# Fitting a minibinder to a Halobacillus PilZ domain

An arginine stands out just after a pair of glycines in a loop of the target, a PilZ domain-containing protein from Halobacillus. The binder is a 78-residue minibinder with two helices. All structures and binding effects here are calculated, and experiments would be needed to confirm them.

Target sequence: MMRYRRHETLRYRFDEPVEAKYRIVKVGGRTIQSSLGNAHIIDLSPGGMKLSTDMNISLEKKVQFFVQTTLAGKEIEVTANGVWCKKVHGNYHYGLDFLEDYDQDVVTALKTFRKHYNNKTS

Starting design: HREEREEEEEEEEEREEREDYEDFKEILRIFELLFLNKGRNDPDFSKEFREEFRNFVEEFLRFLREFREEEEEEEKEE

Predicted starting complex, target first:
């Protein structure tokens, strides 16, 4: 049995970006409820994700994202702080840190992906 | 002592109000981006957008009224 090592991030980069929805739920000191936007998840770890959108959202103020998706048959809903933003090929990539370091639904989904990967290679 | 403390509280309150105002402006920009990017002709998007935007505008107007009321009280206390 391969053990998960603490220094190695359980990070999964998707061959095809995963469709997701997002809302902005906090800007600076204010809680809001924006409309749903479309996004794609580029990679995912227990503590965060890289998200691609077509919106240039400034992170000069604190911005929190609420992200919804389905991974390996599991619904994932997370809230995260925007940490960085970079323009990439006409889109914007966001580094997001989850408010809780170890979201259980995300960890479960990642373990499911790791299990499928091992089955493929054996 | 007391007068110095009141000046520090006023400066902090002004800073917080300026930060709140800047937050409202950035939130307004986010609503504008959502409207422009999601298309104005989708009825489901338009309904959700109008409800959320109206709620935001009501909060922003409340903020502006409270700021105006504080100015009026300061002028009276002179």
């Amino acid at each position: 049995m391969m053990r998960y090592r603490r220094h190695e991030t359980l990070r999964y980069r998707f061959d095809e970006p995963v469709e997701a929805k997002y809302r902005i739920v906090k800007v600076g000191g204010r809680t809001i409820q924006s409309s749903l936007g479309n996004a794609h998840i580029i990679d995912l770890s227990p503590g965060g994700m890289k998200l691609s959108t077509d919106m240039n959202i400034s992170l000069e103020k604190k911005v929190q994202f609420f992200v919804q998706t389905t991974l390996a048959g599991k619904e994932i809903e997370v809230t995260a702080n925007g940490v960085w933003c970079k323009k990439v090929h006409g889109n914007y990539h966001y580094g997001l840190d989850f408010l809780e370091d170890y979201d259980q639904d995300v960890v479960t989904a990642l373990k499911t992906f790791r299990k499928h990967y091992n089955n493929k290679t054996s | 002592h007391r007068e110095e403390r009141e000046e520090e509280e006023e400066e902090e309150e002004e800073r917080e109000e300026r930060e709140d105002y800047e937050d409202f402006k950035e939130i307004l920009r986010i609503f504008e981006l959502l409207f422009l990017n999601k298309g104005r002709n989708d009825p489901d998007f338009s309904k959700e957008f109008r409800e959320e935007f109206r709620n935001f505008v009501e909060e922003f107007l409340r903020f502006l009224r409270e700021f105006r009321e504080e100015e009026e009280e300061e002028e009276k206390e002179e």

That arginine is target R30. Each mutant is compared with the working design, the best so far, beginning with a starting design that has no reliable placement on the target. Substitutions are always in the binder.

## Along the first helix

What does F24→A + L33→Q do?

Result: It comes out behind in the prediction. Neither design is placed reliably, so contacts cannot explain the difference.

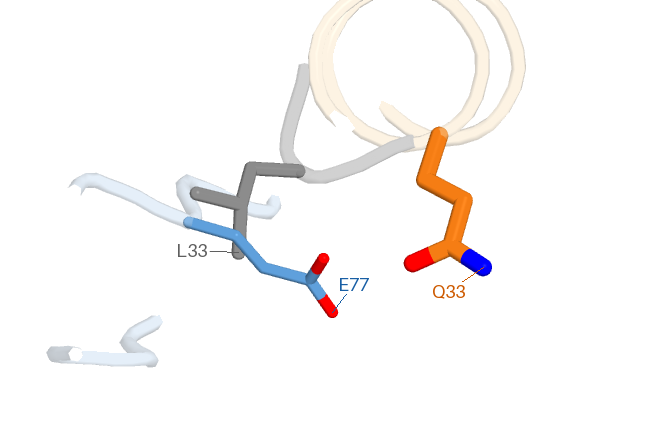
L33→Q with target E77, showing the old side chain in gray, the new one in orange and the target residue in blue. Each close-up shows one of several predicted models, with close polar atoms joined by dashes; the text goes by what most predictions agree on, which may be fewer bonds.

How does E19→Q + D20→W fare?

Result: This is a predicted loss. Two negative charges go and a bulky ring arrives, but without a dependable pose the cause is unclear.

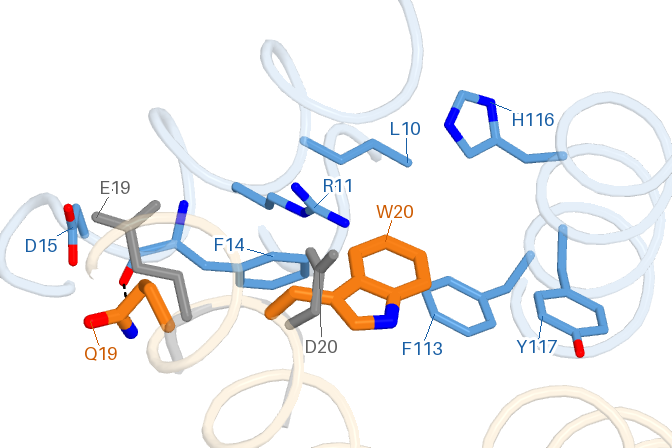
E19→Q + D20→W with target residues including R11, F14, F113 and Y117.

What follows from L33→Q + L34→M?

Result: A predicted gain makes this the working design. The binder now has a defined position: its Q33 rests against target M55 and N56 and hydrogen-bonds to the N56 backbone, while its M34 meets target Y22, S34, S35 and M55. Flexible methionine may fit this partly hydrophobic patch better than branched leucine. Glutamine 33 gave no such pose when paired with F24→A, so it does not guarantee one.

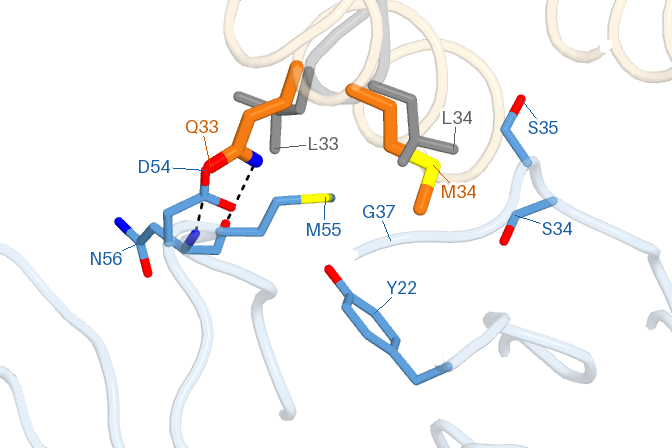
L33→Q + L34→M with target Y22, S34, S35, M55 and N56.

## Both helices and the connecting loop

What happens with Q33→T + F49→Q?

Result: The mutant falls far behind in the prediction, and its placement becomes uncertain. Threonine may be too short to reach the target N56 backbone as glutamine did. Binder F49, in the second helix, only grazed target S35, but its replacement could also matter.

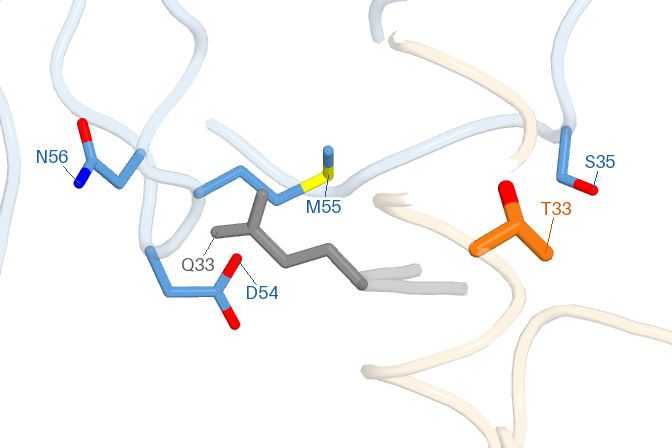
Q33→T with target S35, D54, M55 and N56.

How does E26→N + N37→G compare?

Result: The predicted loss is large, with no dependable pose. Binder E26 lay against target V27, and binder N37 touched target D54 and hydrogen-bonded to its backbone. Glycine removes that side chain and may also loosen the first helix.

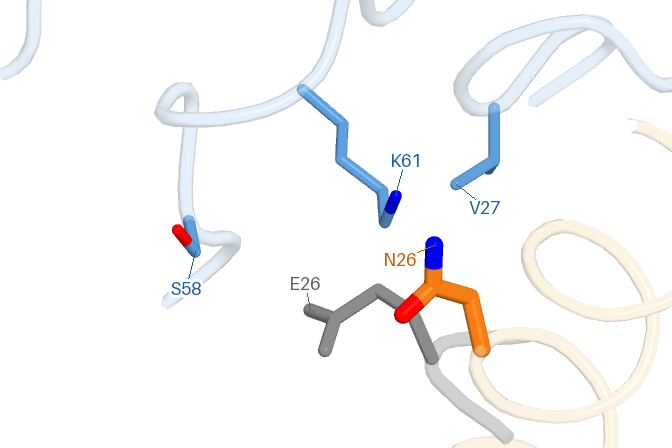
E26→N with target V27, S58 and K61.

What is the effect of F45→L + E59→Y?

Result: It comes out far behind in the prediction and has no reliable placement. The binder's loop residue F45 leaned on target S35, while its second-helix E59 formed a salt bridge with target R30. Tyrosine lacks that charge and leucine lacks the flat ring, so either could contribute.

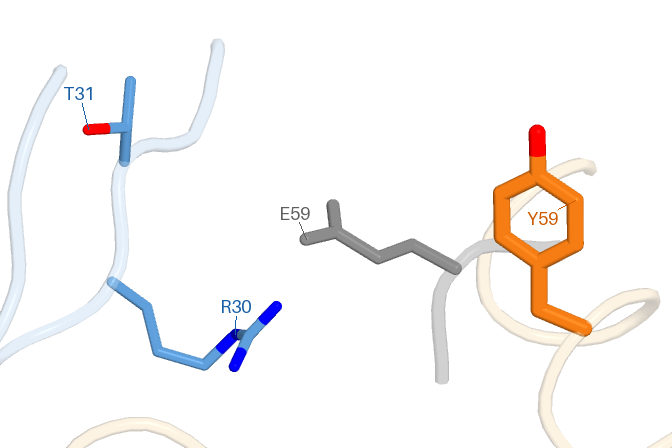
E59→Y with target R30 and T31.

## Facing the target's arginine loop

Where does I27→W + Q33→I land?

Result: Far behind in the prediction, with its position unresolved. Binder I27 sat against target V27 and I32, where tryptophan may be too bulky. At binder position 33, isoleucine's side chain cannot hydrogen-bond to target N56.

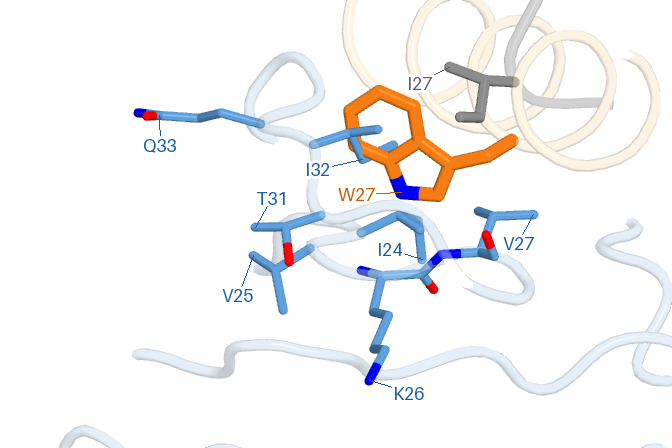
I27→W with target residues including I24, V27 and I32.

What does D23→P + E26→L bring?

Result: It brings a large predicted loss and an uncertain pose. Binder D23 touched target G28, R30 and K61, hydrogen-bonded to the G29 backbone and formed a salt bridge with K61. Proline can make neither polar interaction and tends to disrupt helices. It is the likelier cause, though replacing binder E26 beside target V27 may contribute.

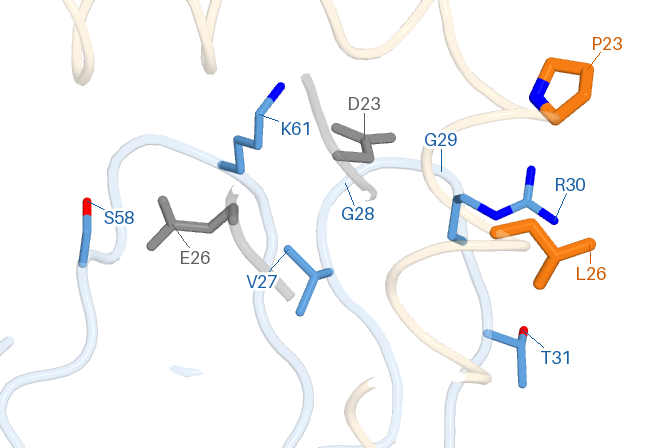
D23→P + E26→L with target V27, G28, G29, R30 and K61.

## The tyrosine patch and the valine surface

How does K38→F + E70→D perform?

Result: It comes out ahead in the prediction, and both substitutions are kept. Binder K38 merely brushed target N38 and D54, whereas F38 lies against target Y22, G37, N38 and M55. Binder I30 also gains target M55, although binder Q33 loses its hydrogen bond and binder M34 leaves target S34 and S35. Position 70 has no persistent contact before or after, so the ring covering hydrophobic surface is the more plausible cause.

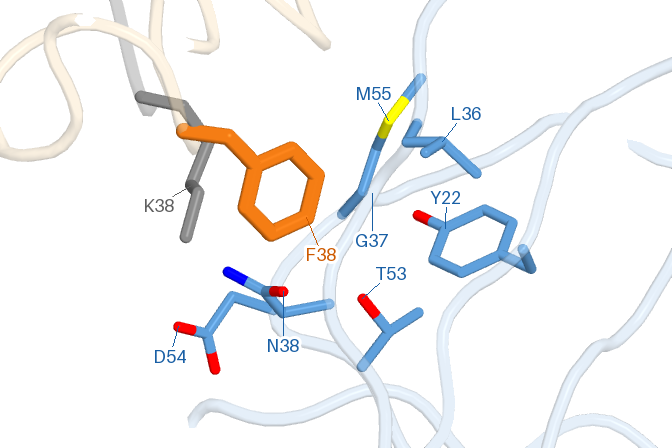
K38→F with target Y22, G37, N38 and M55.

What about I27→A + D42→Q?

Result: This predicted gain becomes the working design. Binder I27 touched target V27, R30 and I32, while alanine keeps only V27. Binder I30 trades target M55 for V27 and I57, binder F31 gains target Q33, and binder F38 loses target Y22 and G37. A smaller side chain may let the helix settle differently. Loop position 42 makes no lasting contact in either form, but could act indirectly.

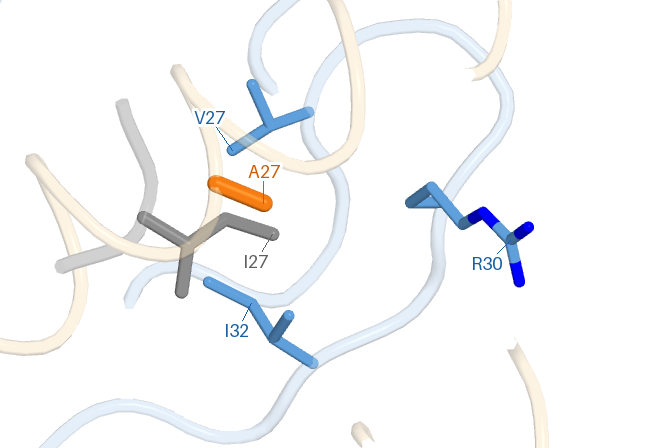
I27→A with target V27, R30 and I32.

## Polar contacts and the rim

What does E52→Q + R62→Q change?

Result: The prediction is about level, and the working design stays. Binder E52 loses its salt bridge to target R23, and binder R62 its hydrogen bond to the target T31 backbone. Neither glutamine holds a contact. Such bonds may add little because water competes for them.

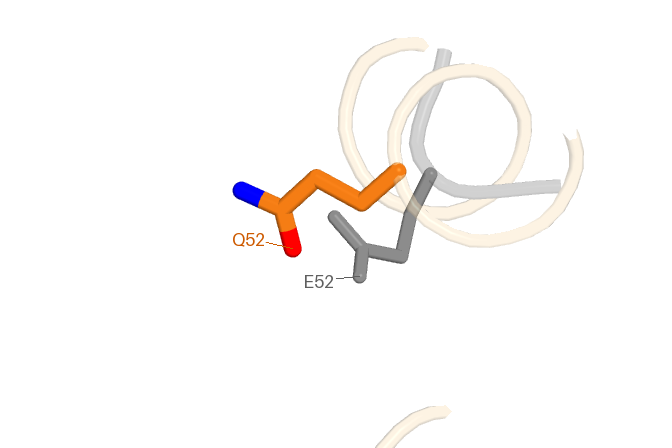
E52→Q, with no target residue near enough to be drawn.

How does the design respond to Q33→S + F35→I?

Result: With a large predicted loss and no settled placement. In the working design, binder Q33 touches target M55 and again shows its bond to the N56 backbone, which serine may be too short to make. Binder F35 only skimmed target S35, but its share cannot be separated.

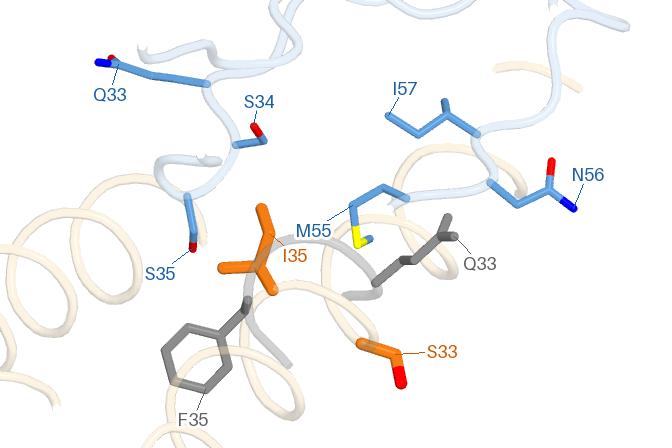
Q33→S + F35→I with target S34, S35, M55 and N56.

What comes of E19→W + R40→V?

Result: The mutant drops far behind in the prediction and cannot be placed reliably. Binder E19 hardly reached target K61, and binder R40 had no regular partner, so the contacts do not explain this.

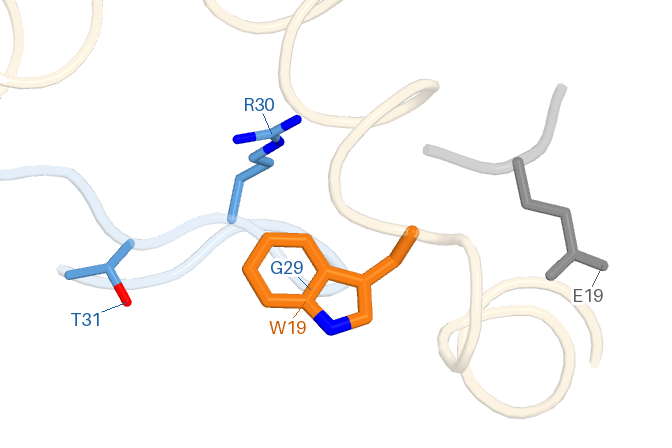
E19→W with target G29, R30 and T31.

How does E19→Y + F35→R turn out?

Result: It is a large predicted loss, leaving the pose uncertain. The original residues only grazed target K61 and S35, respectively. Altered charge or packing within the binder might matter, but the contacts offer little explanation.

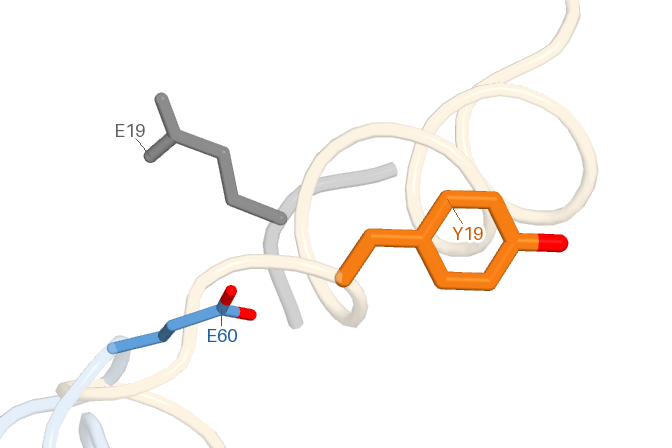
E19→Y with target E60.

## Around target V27 and I32

What happens with F24→Y + A27→L?

Result: It finishes far behind in the prediction, without a dependable pose. Binder F24 lightly touched target R30, and binder A27 rested on target V27. Leucine may crowd that spot, but similarly sized isoleucine allowed a pose earlier, so shape or the new tyrosine hydroxyl could matter too.

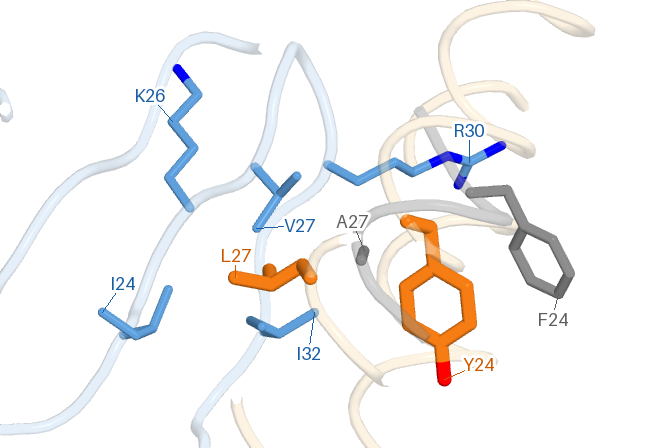
F24→Y + A27→L with target I24, V27, R30 and I32.

Where does F31→L + F63→V land?

Result: Far ahead in the prediction, and both substitutions carry forward. Binder F31 lay against target Q33 and S34, whereas L31 meets I32 and S34. Binder F63 pressed on target R30 and I32, which V63 only brushes. Binder I30 loses target I57, and binder Q33 loses its contacts with target M55 and N56. Removing two rings may let the helices fit better around target I32, though neither substitution is tested alone.

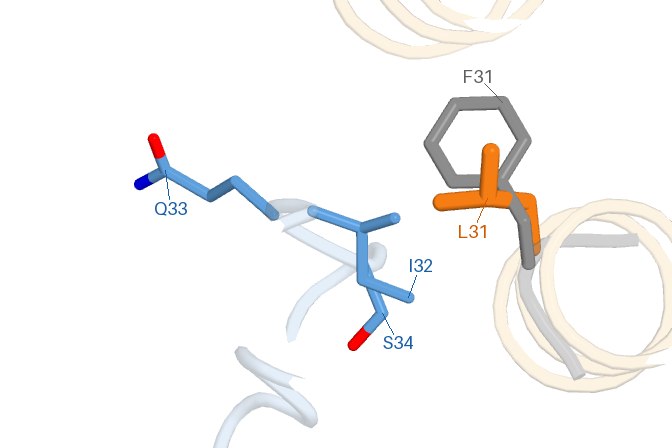
F31→L with target I32, Q33 and S34.

What is the effect of E16→L + E26→A?

Result: The prediction is essentially unchanged, so neither is kept. Binder position 16 has no lasting contact either way. Binder E26 lay against target V27 and K61, which alanine scarcely reaches. Binder I30 regains target I57 and binder Q33 its bond to target N56, perhaps compensating.

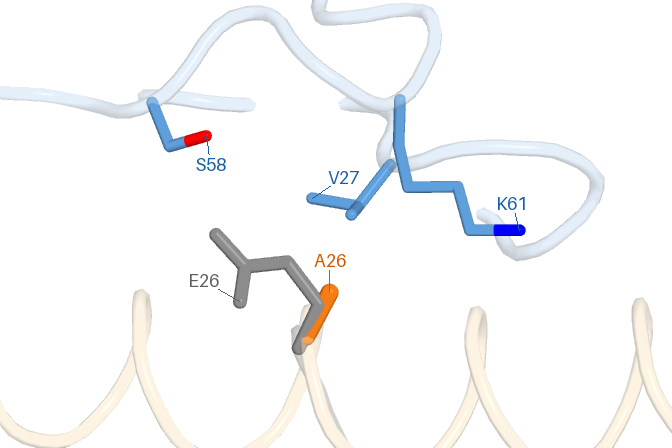
E26→A with target V27, S58 and K61.

## The whole interface

The best design carries I27→A + F31→L + L33→Q + L34→M + K38→F + D42→Q + F63→V + E70→D. It comes out far ahead of the start in the prediction, with a confidently modelled interface.

Final design: HREEREEEEEEEEEREEREDYEDFKEALRILEQMFLNFGRNQPDFSKEFREEFRNFVEEFLRVLREFREDEEEEEKEE

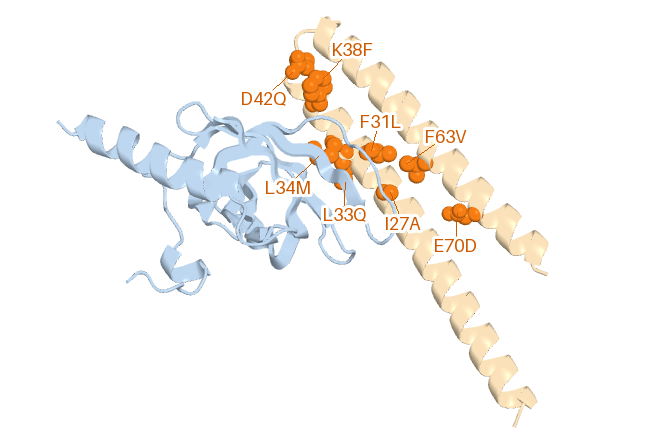
The final complex, with the target in pale blue, the binder in pale orange and side chains that differ from the start as orange spheres.

The predictions favor a hydrophobic stripe along the binder's first helix. I30 covers target I24 and V27, L31 meets target I32 and S34, and flexible M34 spans target Y22, I24, S34, S35 and M55. At its end, binder N37 rests on target M55 and aromatic F38 now lies on target L36.

They also favor acidic side chains around the target's arginine loop. Binder D20, E66 and D70 form salt bridges with target R30 in the final model, while binder F24 and F67 lie against it. Binder D23 pairs with target K61 and bonds to the G29 backbone, and binder E59 bonds to the backbone of target Q33.

Because substitutions come in pairs, preferences at single positions remain tentative. The predictions favor alanine at binder position 27, aliphatic side chains over rings at 31 and 63, and glutamine at 33, although its hydrogen bond comes and goes. They tolerate alanine at 26 and glutamine at 52 and 62. They argue against bulk at 27, proline or glycine in the contacting helix, and assuming that lightly touching residues such as binder E19 and F35 are free to change.